# Mutating a minibinder against RPC9

The target was DNA-directed RNA polymerase III subunit RPC9 from Guillardia theta.

Target sequence: MEILDDCDAVLCNAEVLELVKSIQLEASKSGFQRPEVAVLTTNQVIQYLESSNSCNVTPNEVQQLYGELAKFPPLDGQEPLKKKELLNIANFRPTTLVSLYSIIDHAEARFGDDRLEQMIALVEKILSAPPEVESEEMEQMEEEEAS

Starting minibinder: SRILRVLMPRVYIDDVLDEAEDYEDDPGYFYDDNDDVTNIFLVDDDGTLYFVFIEPDGTASVLILEFIDN

Here is the predicted structure of the unmutated complex.
């Protein structure tokens, strides 16, 4: 199979979740009985994404976040957020400096803590939070880094 | 720990259809039978999901979803 363009946008978790759910809904409406392995495998993807920190995040929210963060000014002489860093912010929904340090290469040198706190404020404002659970289950970057 | 790998290459429709013929008898093959064939669904032997979105310009976008161990 010849690949025409491998630079198409990498989908974030919110986009994949919405897309996979819409495909599953359309299949159930058509009355076509899908093989069991297809149903089970699709459900595994949905379960994975619904257990993530971005499970309530929508594609519209991600596009809004990208609009704010892509223009976010770095400190003088430093580079702005990279595409992969934006994607990881959308997928992990970081709400602490420690989380941002793990997502953004050289975060303090490029932006400084004050601007990183502004990024956290944008994330909390724009991306819908996951459902509340016991506080010790709140996303801690150490748990995600350990996996 | 498992990571979901997400890829979305762009290919010619004829190449997708040729590849899909090789998998028609495999579990998980599915297509949307609306007015146009706009989506083809496949799960291969390794459990990788393929969703094919046919574009008007003779190309297709193939969403590939694979769990990998990390």
């Amino acid at each position: 199979m010849e690949i025409l363009d491998d630079c198409d946008a990498v989908l974030c978790n919110a986009e994949v979740l919405e897309l996979v759910k819409s495909i599953q809904l359309e299949a159930s409406k058509s009355g076509f009985q899908r093989p069991e392995v297809a149903v089970l495998t699709t459900n595994q993807v949905i379960q994975y994404l619904e257990s993530s920190n971005s499970c309530n995040v929508t594609p519209n929210e991600v596009q809004q976040l990208y609009g704010e963060l892509a223009k976010f000014p770095p400190l003088d002489g430093q580079e702005p957020l990279k595409k992969k860093e934006l994607l990881n912010i959308a997928n992990f929904r970081p709400t602490t400096l420690v989380s941002l340090y793990s997502i953004i290469d050289h975060a303090e040198a490029r932006f400084g803590d004050d601007r990183l706190e502004q990024m956290i404020a944008l994330v909390e404002k724009i991306l819908s939070a996951p459902p509340e659970v016991e506080s010790e289950e709140m996303e801690q970057m150490e748990e995600e880094e350990a996996s | 720990s498992r990571i979901l790998r997400v890829l979305m290459p762009r290919v010619y429709i004829d190449d997708v259809l040729d590849e899909a013929e090789d998998y028609e008898d495999d579990p998980g093959y599915f297509y949307d039978d609306n007015d146009d064939v706009t989506n083809i669904f496949l799960v291969d032997d390794d459990g990788t999901l393929y969703f094919v979105f046919i574009e008007p310009d003779g190309t297709a976008s193939v969403l590939i979803l694979e769990f990998i161990d990390n």

All structures and binding outcomes here came from computer prediction, and none was measured.

## I3H/E19Y/I54P

The first mutant, I3H/E19Y/I54P, was predicted to bind more tightly than the start and became the working design. Position 19, in the binder's helix, still lay against target M1, now with an aromatic ring that may suit methionine better than a carboxylate did. Position 3 still only grazed target Y48, and position 54 made no lasting contact. Elsewhere, binder R10 gained a salt bridge to target D8. No single mutation could be credited.

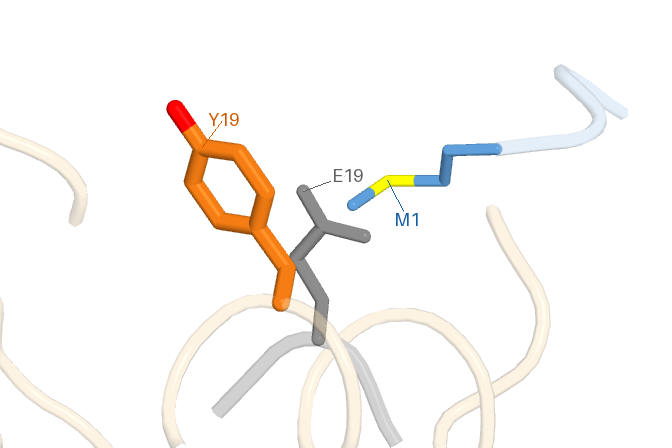
E19Y beside target M1, with the old side chain gray, the new one orange and target residues blue. In every panel, a dashed line is a polar contact in that particular model; a bond that most other predictions lack is treated as absent in the text.

## R2Y/F51M/L63I/F67I

R2Y/F51M/L63I/F67I scored far below the working design, and the model could not place it reliably. Binder R2 had been peripheral, but F51 had rested on target I23, L63 on target L19, and F67 on target Q44, V45 and Y48. Losing two aromatic rings from the binder's sheet may have left these helical surfaces poorly covered.

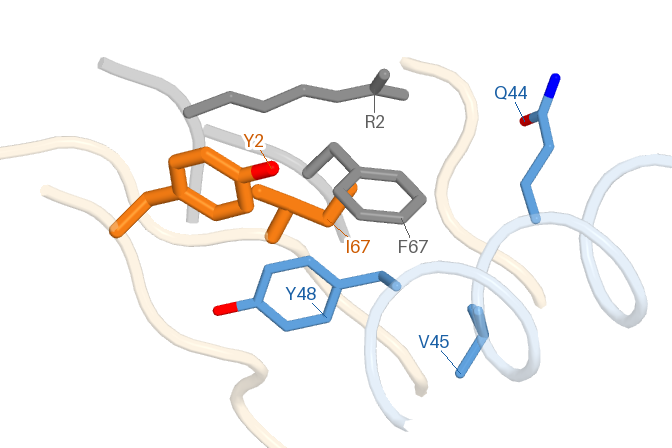
F67I and R2Y with target Q44, V45 and Y48.

## M8I/F53Y/L65M

With M8I/F53Y/L65M, predicted affinity fell sharply, and no dependable complex emerged. Binder M8, in a loop, had lain against target A9 and L11 while hydrogen-bonding backbone to backbone with target D8. Binder F53 had touched target L19, and binder L65 target V16 and V45. The substitutions looked conservative, so shape may have mattered as much as hydrophobicity.

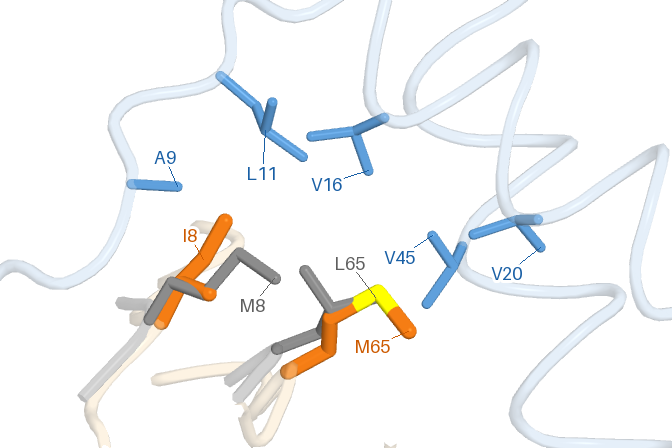
M8I and L65M with target A9, L11, V16, V20 and V45.

## M8I/D14E/F51R

M8I/D14E/F51R also ranked far worse, its placement uncertain. Binder D14 had no stable contact to lose. Arginine at 51, however, put a charge where phenylalanine had met target I23, a plausible penalty. M8I had now appeared in two losing mutants, though never alone.

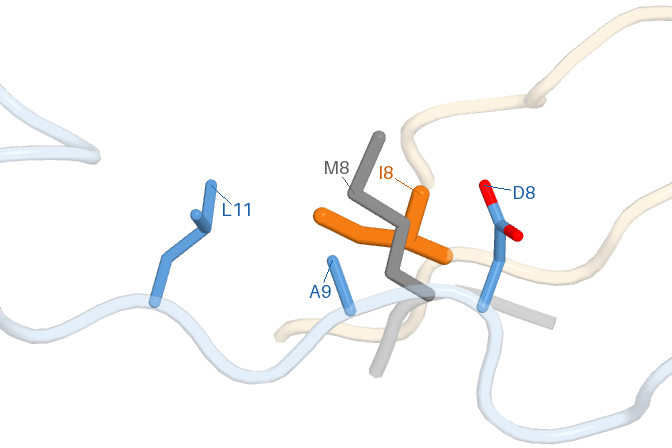
M8I with target D8, A9 and L11.

## Y12Q/V16T/L63V/F67K

Y12Q/V16T/L63V/F67K was predicted to bind far more weakly and had no trustworthy docking. Binder Y12 and V16 had covered L4 and M1 at the target's N-terminus, while binder L63 and F67 had covered the target's helices. Each replacement was smaller or more polar, which probably eroded hydrophobic contact in several places.

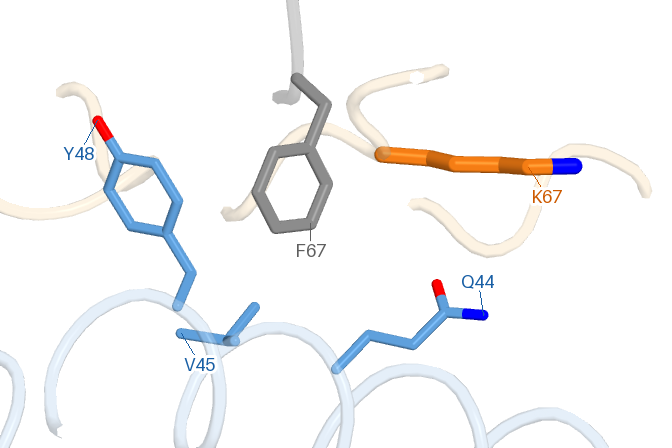
F67K, laid onto the earlier design's pose, with target Q44, V45 and Y48.

## L4R/D26F/F30L/S61N

Predicted affinity dropped steeply for L4R/D26F/F30L/S61N, again without a credible complex. Binder L4 had nestled against target V45, Y48 and L49, an unlikely home for arginine. Binder F30 had spanned target I23, A27 and F32, and binder S61 had hydrogen-bonded to target D8, whereas binder D26 had only skimmed the target. The damage could have come from several of these sites.

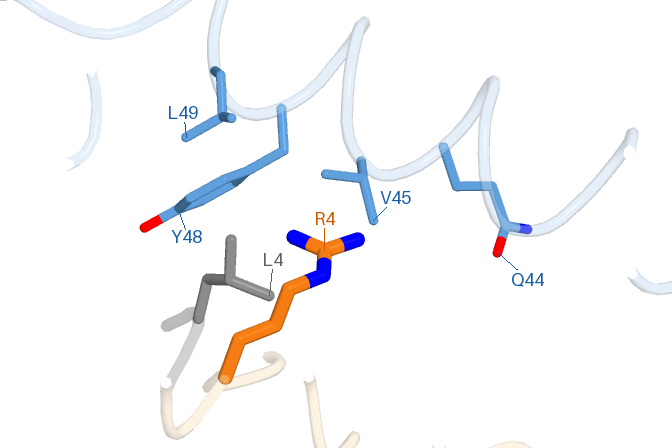
L4R with target Q44, V45, Y48 and L49.

## M8F/Y19F/F53Y/F67H

M8F/Y19F/F53Y/F67H scored far below the working design and could not be positioned with confidence. A rigid ring replaced the flexible methionine beside target A9 and L11, and the residue over target M1 lost its hydroxyl. Positions 53 and 67, facing target L19 and the patch around target V45, both became more polar, which may have suited those surfaces poorly.

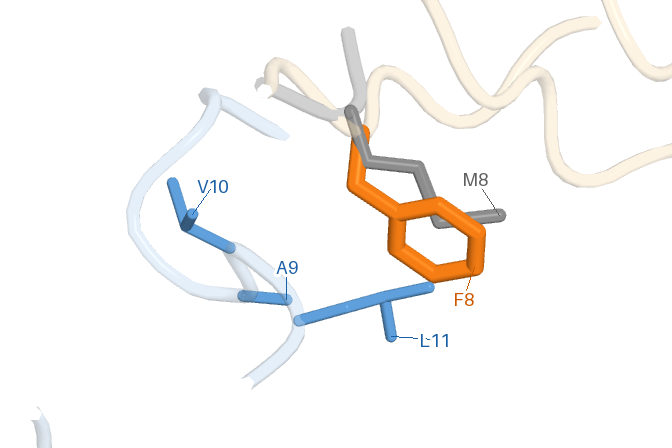
M8F with target A9, V10 and L11.

## F41L

The single mutation F41L was predicted to bind more tightly, and it was carried forward. In the binder's fourth strand, phenylalanine had touched target A38, and leucine met target F32 instead. Binder F30 picked up target E26 and binder F51 target L19, although the salt bridge from binder R10 disappeared. The smaller side chain may have let the sheet settle more comfortably.

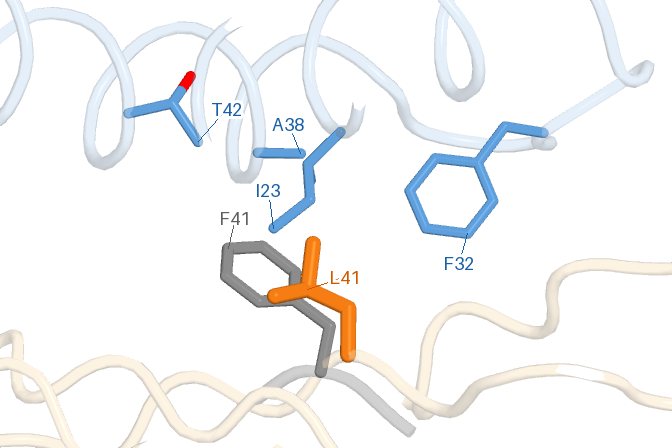
F41L with target I23, F32, A38 and T42.

## V6I

V6I ranked worse than the new working design. Both valine and isoleucine, in the binder's first strand, contacted target V16, so the extra carbon found no new partner. Nearby, binder F51 traded target L19 for V20. The site may have been snug already, but the contacts did not clearly explain the loss.

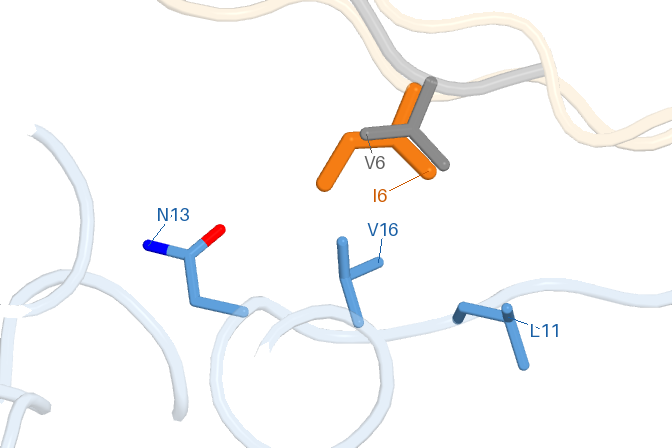
V6I with target L11, N13 and V16.

## V11M/D25L/N39V/F51Y

Predicted affinity rose with V11M/D25L/N39V/F51Y, which became the working design. Binder V39 reached target I23, where asparagine had made no regular contact. Binder Y51 kept target I23, exchanged L19 for V20 and added a hydrogen bond to target T42, so it served both nonpolar and polar neighbors. Position 11 stayed on target M1, position 25 remained clear of the interface, and binder R10 regained its salt bridge. Positions 39 and 51 offered the likeliest explanation, though neither change was tested alone.

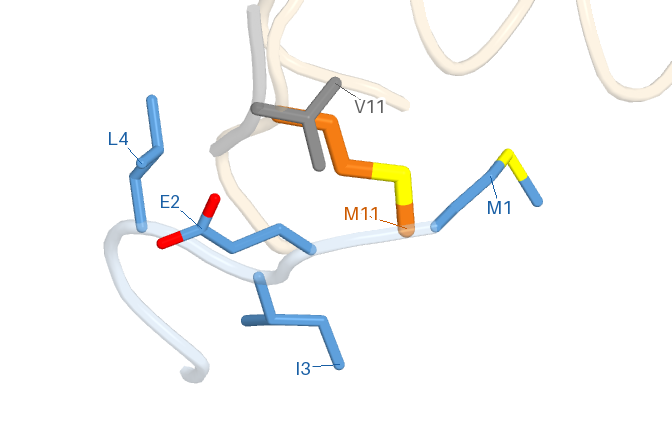
V11M with target M1, E2, I3 and L4.

## L41Y

L41Y was predicted to bind much worse. Leucine, which in this working design sat on target A38, gave way to a ring touching target R34 and P35 as well. Yet binder D26 lost target P35, binder F30 lost target F32, and the salt bridge to target D8 broke. Together with F41L, this suggested that an aromatic ring here crowded its neighbors.

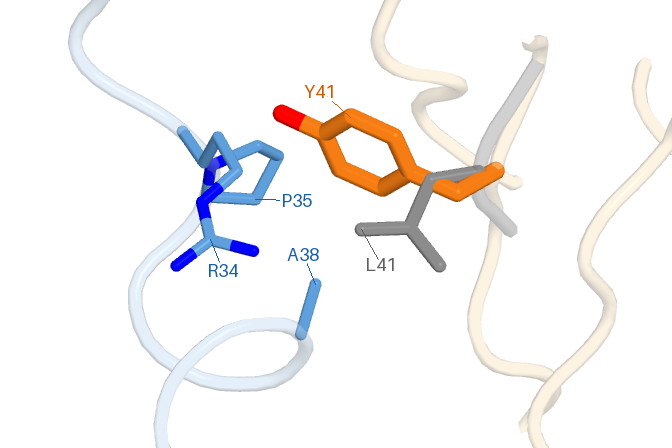
L41Y with target R34, P35 and A38.

## L7F/D26N/N34D

L7F/D26N/N34D ranked far below the working design. Binder position 26 let go of target P35, while the new F7 and D34 merely brushed target A9 and E26, respectively. Binder D32 also came close to target E26, and that acidic cluster may have been repulsive. The backbone hydrogen bond between binder R10 and target D5 was lost too.

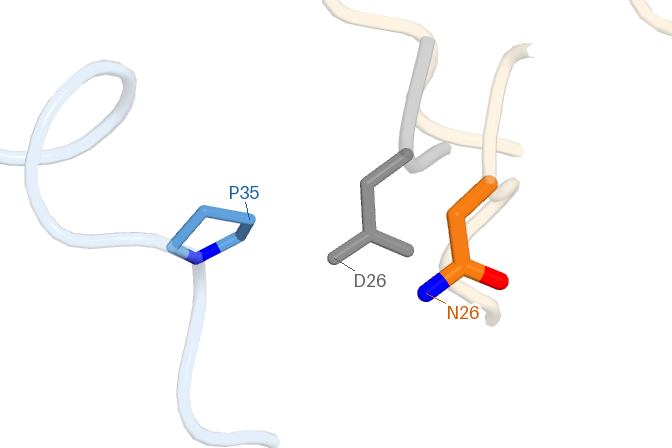
D26N with target P35.

## M8L/R10L/L41D

M8L/R10L/L41D scored about level with the working design, which stayed in place. Binder L8 still touched target L11 but lacked methionine's contact with target A9 and the backbone bonds to target D8 and A9. Binder L10 gave up the salt bridge while retaining backbone bonds to target L4 and D5. Meanwhile, binder D41 formed a salt bridge with target R34, which may have offset these losses.

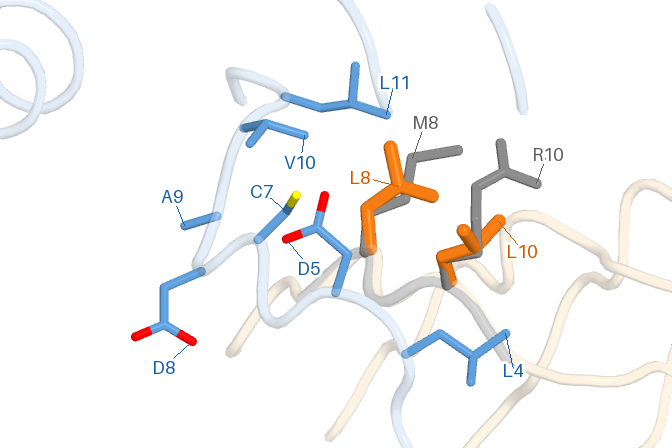
R10L and M8L with target L4, D5, D8, A9 and L11.

## L4E/Y31F/L65Y

For L4E/Y31F/L65Y, predicted affinity fell a long way. Binder E4 hydrogen-bonded to target Y48 but abandoned target V45 and L49, probably a poor exchange. Binder Y65 kept target V16 and V45 with a bulkier side chain, and position 31 moved from target F32 to Q33. The whole binder shifted, and its R10 lost both the backbone bond to target D5 and the salt bridge.

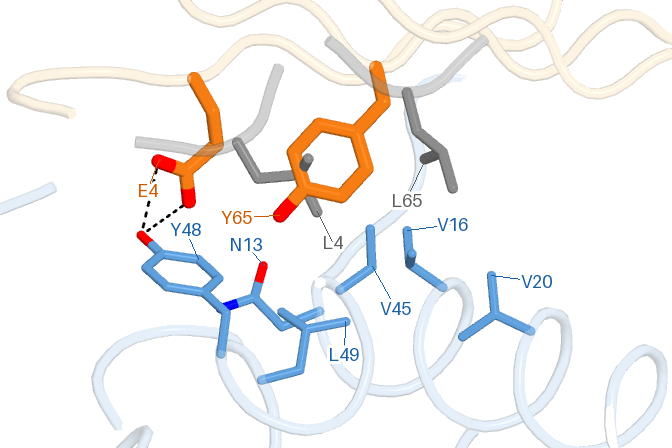
L4E and L65Y with target V16, V45, Y48 and L49.

## P9R/R10F/D15F/V43K

P9R/R10F/D15F/V43K was predicted to bind much more weakly. Position 9 moved from target D6 to I3, and binder F10 lost the salt bridge and the backbone bond to target D5. Binder F15 no longer hydrogen-bonded to the backbone of target E2, and binder V16 and Y19 left target M1. Lysine at 43 surrendered valine's hold on target V37, A38 and T41, perhaps because a long, charged chain suited that patch badly.

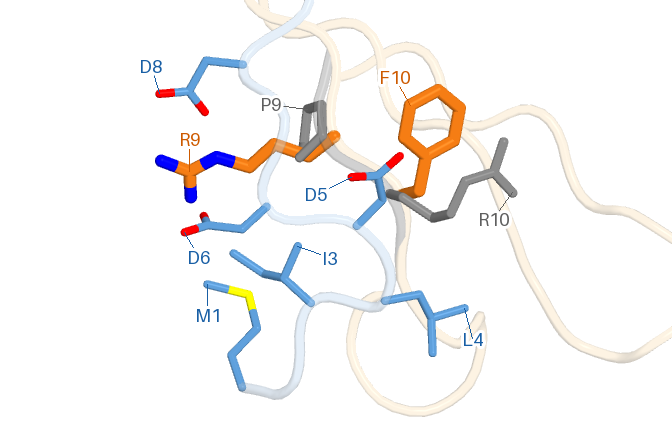
R10F and P9R with target I3, L4, D5, D6 and D8.

## V16T/V39A/L41K/V43Y

V16T/V39A/L41K/V43Y ranked far worse than the working design. Binder T16 hardly reached target M1, and binder A39 fell short of target I23. Binder K41 swapped contact with target A38 for a hydrogen bond to target T42, while binder Y43 kept target V37 and A38 but lost T41. The new hydrogen bond apparently could not repay the lost packing.

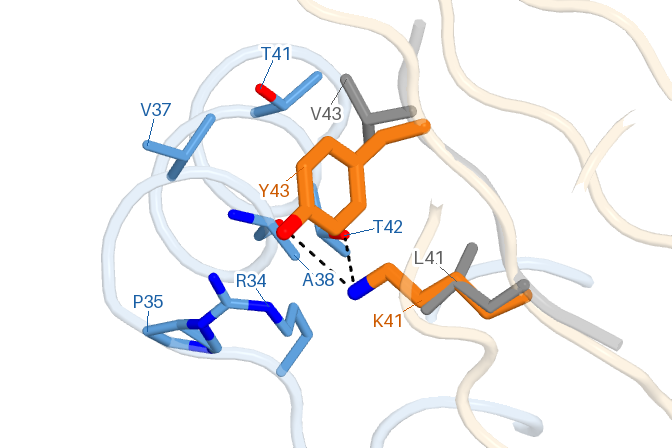
V43Y and L41K with target R34, V37, A38, T41 and T42.

## What the predictions favored

The best design carried I3H/E19Y/I54P, F41L and V11M/D25L/N39V/F51Y. It ranked far better than the start, and its interface was modelled with confidence.

Final minibinder: SRHLRVLMPRMYIDDVLDYAEDYELDPGYFYDDNDDVTVILLVDDDGTLYYVFPEPDGTASVLILEFIDN

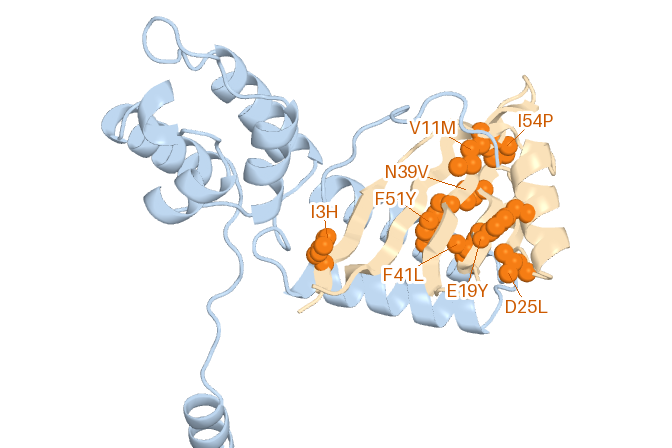
The final complex, with the target pale blue, the binder pale orange and side chains that differ from the start as orange spheres.

Against the target's helices, the predictions favored a closely fitted hydrophobic sheet. Binder L4, L65 and F67 surrounded target V45, binder V6 met target V16, binder F30, V39 and F53 covered target I23, and binder V43 sat on target A38. Tyrosine at 51 added a hydrogen bond to target T42. Single mutations favored valine over isoleucine at 6, and leucine over either aromatic tried at 41, where aspartate also appeared tolerable.

Along the target's N-terminal stretch, the favored design paired backbones through binder M8 and R10, offered binder R10 and S61 as polar partners for target D8, and wrapped target M1 with binder M11, D15, V16 and Y19. The salt bridge itself seemed dispensable.

The predictions argued against charges at binder positions 4, 43, 51 and 67, smaller side chains at 39 and 67, and extra acid near target E26. Those warnings came from combined mutations, so they were less certain than the case against added bulk at 6 and 41.